Scientist: The target is the phosphocarrier protein HPr from Lentisphaerota, possibly just one domain of it: MFEKKIQIQNKAGIHCRPSSMIMGTVETFPGHEFLLESSRGTSNLKSILDLLALGLQFKDTATLRVTGPEEQAAGEKIAELFEHEYDFH

The starting antibody Fv, with heavy (H:) and light (L:) chains each numbered sequentially, is: VH: QVQLQQSGAELAKPGASVNLSCKASGYTFTKALTHWVKQRPGQGLEWIGYILPVPVVISYNQQFKDKATLTADKSSSTAYMQLSRLTYEDSSVYYCARVMLTGNVFIFALDVWGTGTTVTVSS VL: DVLMTQIPLSLPVSLGDQASISCRSSQNLDFLNGPTFLEWYLQKPGQSPKLLIYKVSNRFSGVPDRFSGSGSGTDFTLKISRVEAEDLGVYYCFQNLQDPSTFGSGTKLEIK

Predicted complex (target, then binder):
Amino acid sequence: MFEKKIQIQNKAGIHCRPSSMIMGTVETFPGHEFLLESSRGTSNLKSILDLLALGLQFKDTATLRVTGPEEQAAGEKIAELFEHEYDFH
Amino acid sequence: QVQLQQSGAELAKPGASVNLSCKASGYTFTKALTHWVKQRPGQGLEWIGYILPVPVVISYNQQFKDKATLTADKSSSTAYMQLSRLTYEDSSVYYCARVMLTGNVFIFALDVWGTGTTVTVSS
Amino acid sequence: DVLMTQIPLSLPVSLGDQASISCRSSQNLDFLNGPTFLEWYLQKPGQSPKLLIYKVSNRFSGVPDRFSGSGSGTDFTLKISRVEAEDLGVYYCFQNLQDPSTFGSGTKLEIK
């Protein structure tokens, strides 16, 4: 099982644009189970609506867990997307 | 089956406001974004913004932030756009379009468009 | 804002010709090995726009296989292998990755 603590670096948080990138990338890793746990709640990354409902904000921390055949690669890629700075200025 | 029905043409004077409606049918309104797009006569397309009803998420093109106000009524499956302080530059066709956020294939594109509402601003 | 430049602005063709429409973005649309939200729309005369291609190269349901999209980075192309009368209208590329989302200037496909 891949596990990594992440921190949101996008100043506007995880709104629709970051969420669409994350969900589109999860789609490229069939056969994996994802779990994101935060103080705001939990998402299994199967629904963009559930991810948006978390309302993840700048500097929030969460734990990403991934299980599957390529869990290391999938986990690192999804973690990078959660920590990316999408909005400038 | 899936369609967006937009309200009828608007004729308004400079300085006035108008409300445009976009009624969704054939899909779960609360599981989709509703986008708004402007098209001036003989011109291209210009993105205004979108609204997600639940959770409430709204995004505006900065150029329209003081012009357009997006709202949604979940009970009637209708998205609204108010255009305020109208000028001649606001005379256009306004489209609504959806992005469906559910399903096994993640498309994230404007797959269904409304019929458009013509707004004419004249004195 | 990401500026989307389309070339040509007008593309006269004969029916049966191959057509090629170019779209260039002012910024790289490929992003962290994630999806590239680059789309193509057709607006036929008197109609609302309709989705043709999403994520660069995926045909939307019901779109004929004579339409194909390709490209990466800043350069994207829509091709029509054999133009039919129903393909006439204005084609727009659209980036749906960075706020504000932006349309290209449009390419009018018309009969010579």

Colleague: All structures and changes in binding here are computed, and none is measured.

Scientist: What happens with H:p.Leu33Val in CDR-H1 and H:p.Phe106Tyr in CDR-H3?

Colleague: Predicted affinity increases, and this candidate becomes the template for further changes. H:Tyr106 gives up packing on the target's Ser20 and Gly24 but stays against Met23 and Ile48, and its hydroxyl adds a hydrogen bond to the Ile48 backbone. Either residue at H:33 only grazes the target's Cys16, while H:Tyr50 gains a hydrogen bond to target His15. The hydroxyl may help, but the changes' effects can't be separated.

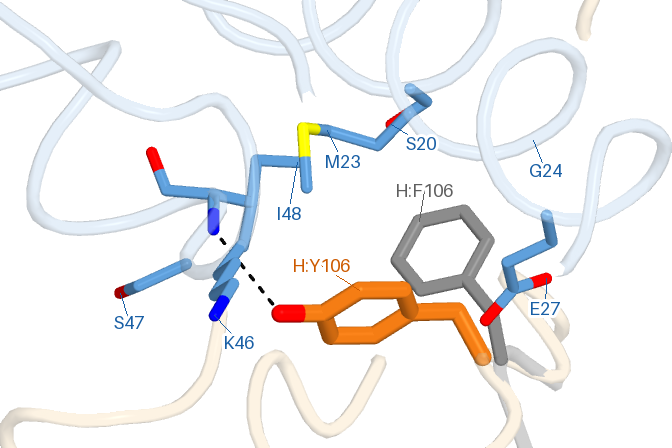
H:p.Phe106Tyr near target Met23, Glu27 and Ile48, with the old side chain gray, the new one orange and target residues blue. Throughout, dashed lines are the polar contacts of just the one model drawn; the discussion ignores those that don't recur across predictions.

Scientist: And H:p.Phe108Leu in CDR-H3 with L:p.Asp99Ser in CDR-L3?

Colleague: That is a poorer predicted binder, so the template stays. The smaller H:Leu108 still meets the target's Ser20 and Ile48 but no longer Met23. L:Ser99 cannot make the aspartate's salt bridge to target Arg17. Removing a negative charge near target Asp87 apparently doesn't make up for these losses.

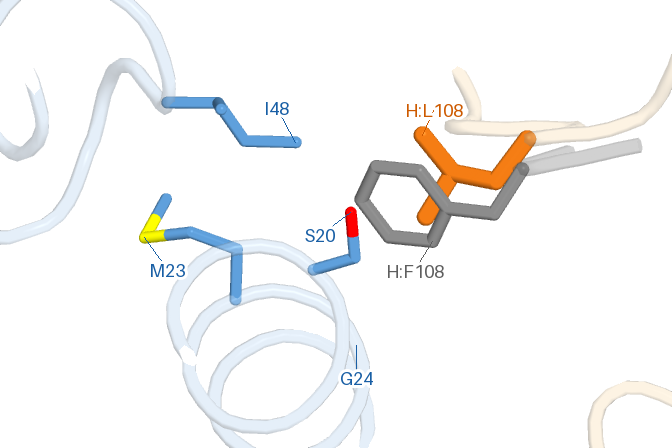
H:p.Phe108Leu beside target Ser20, Met23 and Ile48.

Scientist: What about H:p.Val57Ile and H:p.Ser59Met in CDR-H2, with H:p.Tyr106Phe and, in CDR-L1, L:p.Phe31Asp?

Colleague: They give a better predicted binder, and all go into the template. H:Ile57 packs on the target's Leu52 instead of His15 and Cys16, while the long H:Met59 reaches His15, where serine made no lasting contact. H:Phe106 loses the tyrosine's hydrogen bonds, so those seem dispensable. L:Asp31 lets go of target His84, but neighboring L:Leu32 gains contacts with target Tyr86 and Lys77. The new nonpolar packing may outweigh the losses.

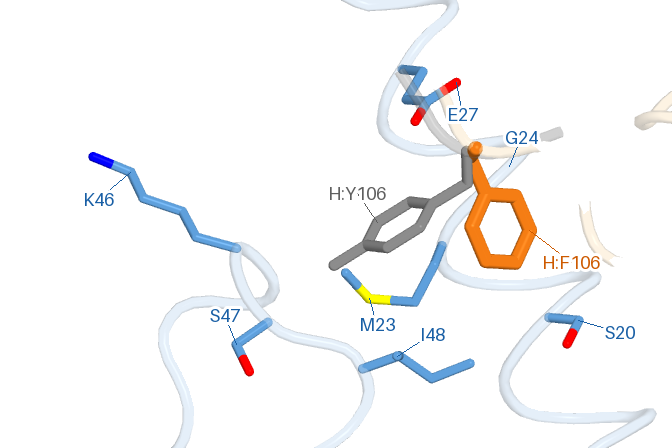
H:p.Tyr106Phe among target Ser20, Gly24, Glu27 and Ile48.

Scientist: How do L:p.Asn33Phe and L:p.Pro35Tyr, both in CDR-L1, fare?

Colleague: Predicted affinity decreases sharply, and neither is kept. L:Phe33 reaches the target's Leu81, and L:Tyr35 hydrogen-bonds to Thr25. But the proline's packing on target Met21 and Gly24 goes, and L:Leu32 loses its hold on Met21, Lys77 and Leu81. Adding bulky rings while removing a rigid proline may reshape the loop.

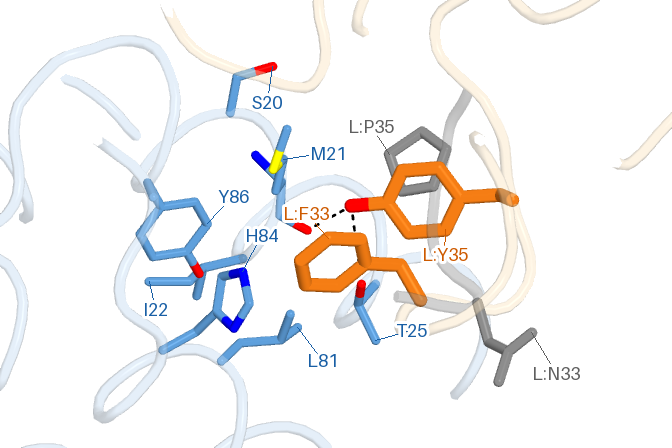
L:p.Pro35Tyr and L:p.Asn33Phe near target Met21, Thr25 and Leu81.

Scientist: Staying in that loop, what of L:p.Leu32Arg with L:p.Phe37Gln?

Colleague: This candidate is a poorer predicted binder and is dropped. L:Leu32 lies against the target's Met21, Leu81, His84 and Tyr86, whereas arginine finds no stable contact. L:Gln37 only skims target Ser20 and Met21, where phenylalanine packs. This largely nonpolar patch probably offers polar groups little in return for shedding water.

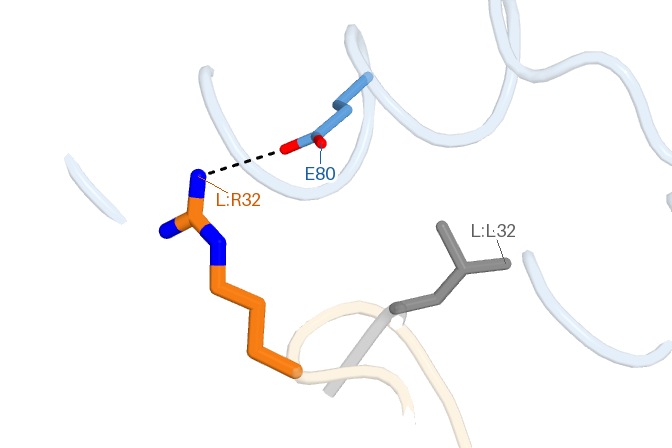
L:p.Leu32Arg near target Glu80, with the old binder overlaid on the new pose.

Scientist: Suppose we combine H:p.Tyr50His in CDR-H2 with L:p.Leu32Gln, L:p.Phe37Lys and, in CDR-L3, L:p.Asn96Glu?

Colleague: The result is a much poorer predicted binder, so we keep the template. H:His50 still packs on the target's Cys16 but lacks the tyrosine's hydrogen bonds to His15 and the Cys16 backbone. L:Gln32 retains only target His84. L:Lys37 does hydrogen-bond to target Ser20, yet L:Glu96 forms no salt bridge with target Arg17, just a backbone hydrogen bond. Opposite charges need suitable geometry to pair.

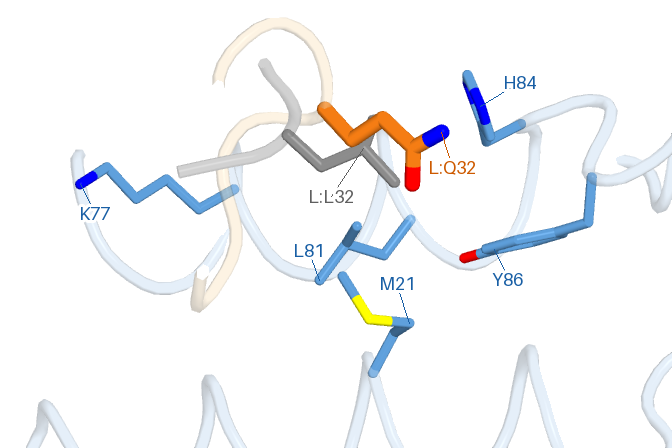
L:p.Leu32Gln beside target Met21, Leu81, His84 and Tyr86.

Scientist: What do H:p.Thr30Phe in CDR-H1 and L:p.Phe37Leu do?

Colleague: Predicted affinity decreases, and the template stands. H:Phe30, like threonine, hardly meets the target's Leu49. L:Leu37 keeps target Met21 but loses Ser20, and L:Leu32 slips off target Lys77 and Leu81. Being nonpolar may not be enough at L:37, where the broad ring could matter too.

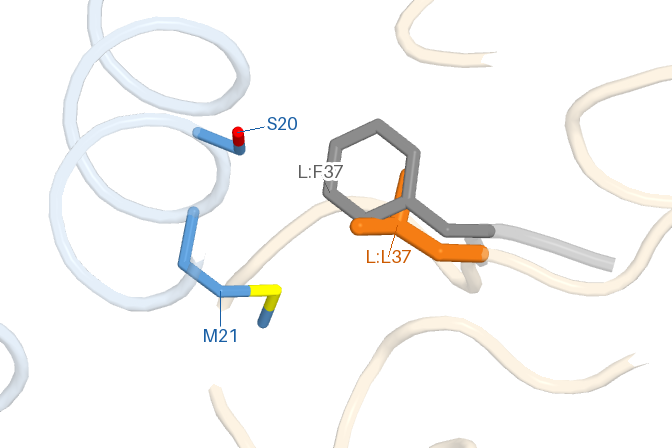
L:p.Phe37Leu next to target Ser20 and Met21.

Scientist: And H:p.Tyr50Phe with H:p.Leu52Lys, both in CDR-H2?

Colleague: They make a poorer predicted binder and are set aside. Without a hydroxyl, H:Phe50 packs on the target's Cys16 but forms no hydrogen bonds. H:Lys52 trades target Leu49 for Leu52, which H:Pro55 and H:Ile57 stop touching. A charge among these leucines is plausibly costly, though the missing hydroxyl could also contribute.

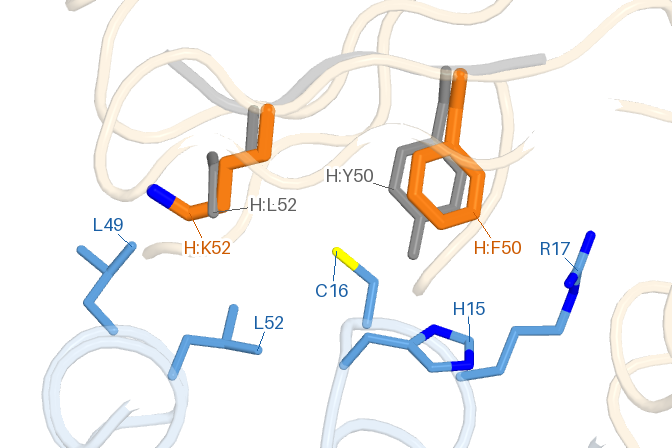
H:p.Tyr50Phe and H:p.Leu52Lys near target His15, Cys16, Leu49 and Leu52.

Scientist: How about H:p.Met59Leu and L:p.Leu32Glu, plus L:p.Asn96Tyr and L:p.Pro100Tyr in CDR-L3?

Colleague: Predicted affinity decreases a great deal, so none is carried forward. The binder sits differently, and L:Glu32 swaps the leucine's packing for likely repulsion from the target's Glu80. L:Tyr96 loses the asparagine's hydrogen bond to target Arg17, H:Leu59 no longer holds target His15, and L:Tyr100 finds no lasting partner. The damage is too widespread to assign to one change.

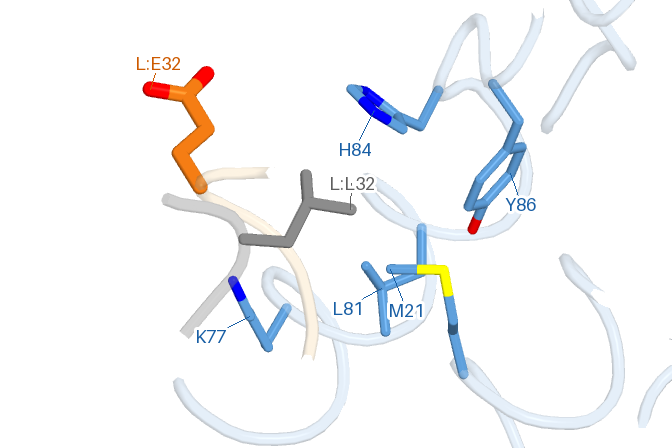
L:p.Leu32Glu near target Met21, Lys77, Leu81 and His84.

Scientist: What comes of H:p.Val99Ile in CDR-H3 with L:p.Gly34Leu in CDR-L1?

Colleague: This is a better predicted binder, and it becomes the template. Glycine, with no side chain, only brushes the target's Met21 and Thr25, while L:Leu34 packs on Met21, Leu81 and Tyr86. L:Asp31 also gains a hydrogen bond to target His84, although H:Tyr50 loses its hydrogen bonds and H:Met59 leaves target His15. Covering the nonpolar patch is the likeliest explanation. Neither residue at H:99 holds the target, but an indirect effect remains possible.

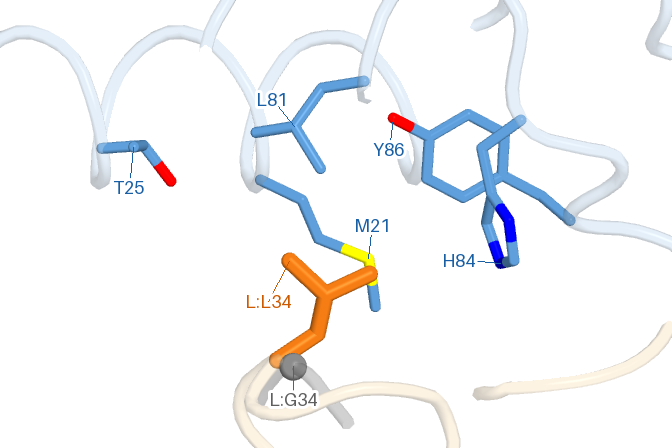
L:p.Gly34Leu near target Met21, Leu81 and Tyr86, with the old binder overlaid on the new pose.

Scientist: What about H:p.Tyr50Arg, H:p.Phe106Tyr, L:p.Asn96Phe and L:p.Asp99Phe together?

Colleague: Predicted affinity decreases steeply, and the template is unchanged. The modelled placement is too uncertain to read new contacts from. In the template, L:Asn96 and L:Asp99 hold the target's Arg17 by a hydrogen bond and a salt bridge, which phenylalanine side chains cannot replace. H:Tyr50 also gives up its ring against target Cys16. Tyrosine at H:106 is part of an earlier improvement, so it is a less likely culprit.

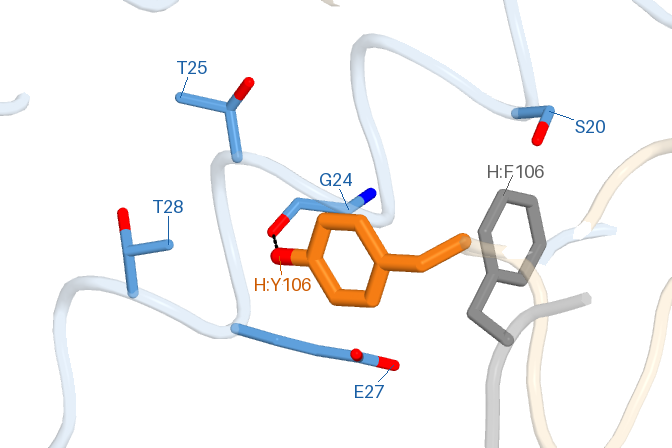
H:p.Phe106Tyr with target Ser20, Gly24 and Glu27.

Scientist: And H:p.Thr30His, H:p.Tyr50Val, H:p.Pro55Asp and H:p.Phe106Val?

Colleague: That candidate is a far poorer predicted binder and is discarded. It too has no reliable placement. The template's H:Pro55, in CDR-H2, rests on the target's Leu52 and Ala53, an unpromising spot for a charge, and valine is much smaller than the H:Tyr50 that covers target Cys16. H:Thr30 and H:Phe106 make only glancing contact there, so the CDR-H2 changes are the more obvious suspects.

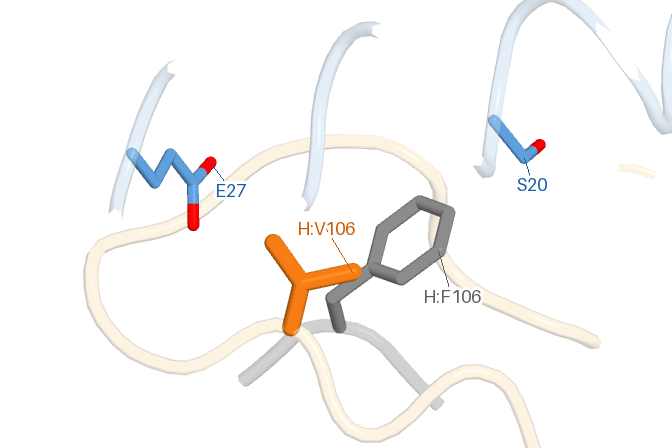
H:p.Phe106Val with target Ser20 and Glu27.

Scientist: What happens with H:p.Leu101Pro in CDR-H3, H:p.Phe108Leu, L:p.Leu34Lys and, in CDR-L3, L:p.Gln98Arg?

Colleague: Predicted affinity decreases greatly, and we stay with the template. No dependable pose emerges, but every replaced residue has a role. H:Leu101 packs on the target's Ile48, H:Phe108 on Cys16, Arg17 and Ser20, and L:Leu34 on the Met21 patch. L:Gln98 hydrogen-bonds to the backbone of target Tyr86 and Phe88. Proline may distort CDR-H3, and lysine probably suits the nonpolar patch badly.

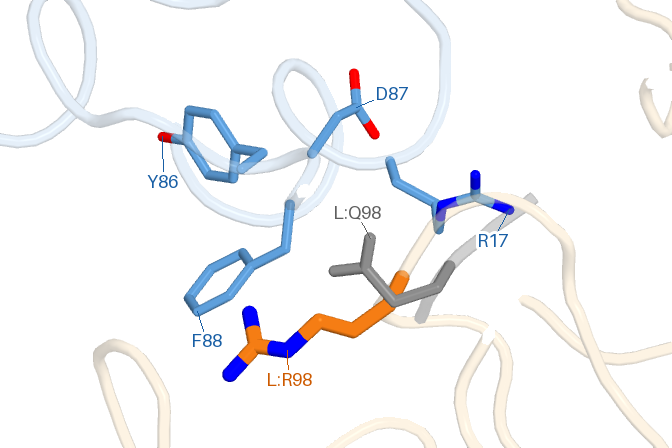
L:p.Gln98Arg with target Arg17, Tyr86, Asp87 and Phe88.

Scientist: How do H:p.Phe106Ser and L:p.Leu34Ile fare alongside L:p.Leu97Ile and L:p.Asp99Glu in CDR-L3?

Colleague: They yield a poorer predicted binder, with a shifted pose, and aren't kept. L:Ile34 holds the target's Met21 and Leu81 but exchanges Tyr86 for Thr25. L:Ile97 packs on Met21 but loses a backbone hydrogen bond to target Arg17. L:Glu99 keeps the salt bridge while lying against the like-charged target Asp87, and H:Ser106 scarcely makes contact. Even among similar side chains, branching and length seem to matter.

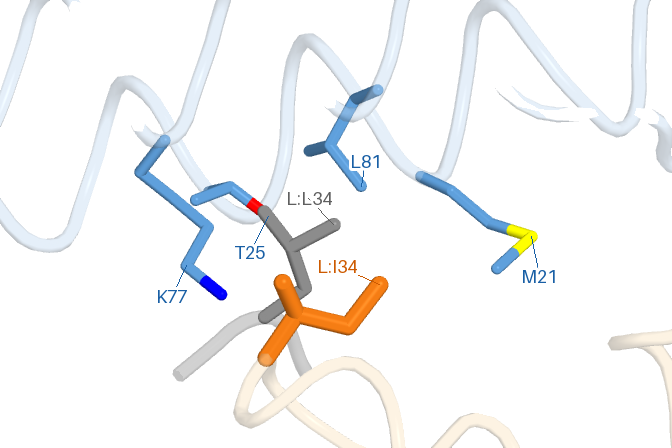
L:p.Leu34Ile near target Met21, Thr25 and Leu81, with the old binder overlaid on the new pose.

Scientist: And L:p.Leu32Asp with L:p.Pro35Met?

Colleague: Predicted affinity decreases markedly, so the template stays. L:Met35 gains packing on the target's Met21 and Gly24, and H:Tyr50 recovers its hydrogen bonds. However, L:Asp32 loses the leucine's packing on target His84 and lies near the acidic Glu80. L:Asp31 also loses His84, and L:Leu34 loses target Tyr86. The added charge or the missing proline may unsettle CDR-L1.

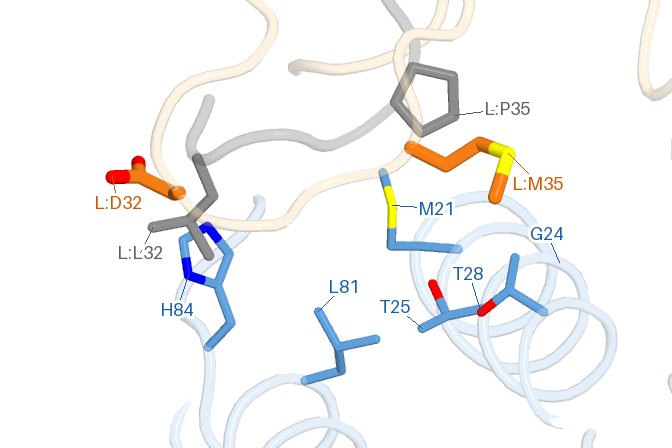
L:p.Pro35Met and L:p.Leu32Asp near target Met21, Gly24 and His84.

Scientist: Which design is best overall?

Colleague: The template carrying H:p.Leu33Val, H:p.Val57Ile, H:p.Ser59Met, H:p.Val99Ile, L:p.Phe31Asp and L:p.Gly34Leu, with H:106 back at phenylalanine. It is a far better predicted binder than the start, and its interface is modelled with confidence. Its sequence is: VH: QVQLQQSGAELAKPGASVNLSCKASGYTFTKAVTHWVKQRPGQGLEWIGYILPVPVIIMYNQQFKDKATLTADKSSSTAYMQLSRLTYEDSSVYYCARIMLTGNVFIFALDVWGTGTTVTVSS VL: DVLMTQIPLSLPVSLGDQASISCRSSQNLDDLNLPTFLEWYLQKPGQSPKLLIYKVSNRFSGVPDRFSGSGSGTDFTLKISRVEAEDLGVYYCFQNLQDPSTFGSGTKLEIK

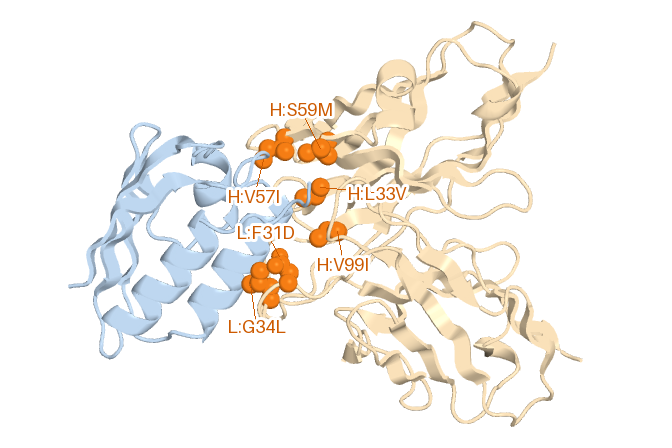
The whole final complex, with the target pale blue, the binder pale orange and side chains that differ from the start as orange spheres.

Scientist: So what does this target want from a binder?

Colleague: The predictions favor nonpolar cover on both sides of the site. The target's Ile48, Leu49, Leu52 and Ala53 take H:Leu101, H:Leu52, H:Pro55 and H:Ile57, with H:Lys31 also packing on Leu49. Its Met21, Leu81 and Tyr86 take L:Leu34, while L:Leu32 and L:Asp31 meet His84. Between these, rings are favored at H:Tyr50, H:Phe108 and L:Phe37, around target Cys16, Arg17, Ser20 and Met21.

They also favor precise polar partners in CDR-L3: L:Asn96, L:Asp99 and the L:Leu97 backbone for the target's Arg17, and L:Gln98 for the backbone of its Tyr86 and Phe88.

They disfavor polar or charged side chains at L:32, charges at L:34, H:52 or H:55, replacing L:Pro35 or those rings, and removing the partners of target Arg17. Since changes always come in groups, these are patterns rather than isolated effects, and a new contact is no sign of better predicted binding when its neighbors lose theirs.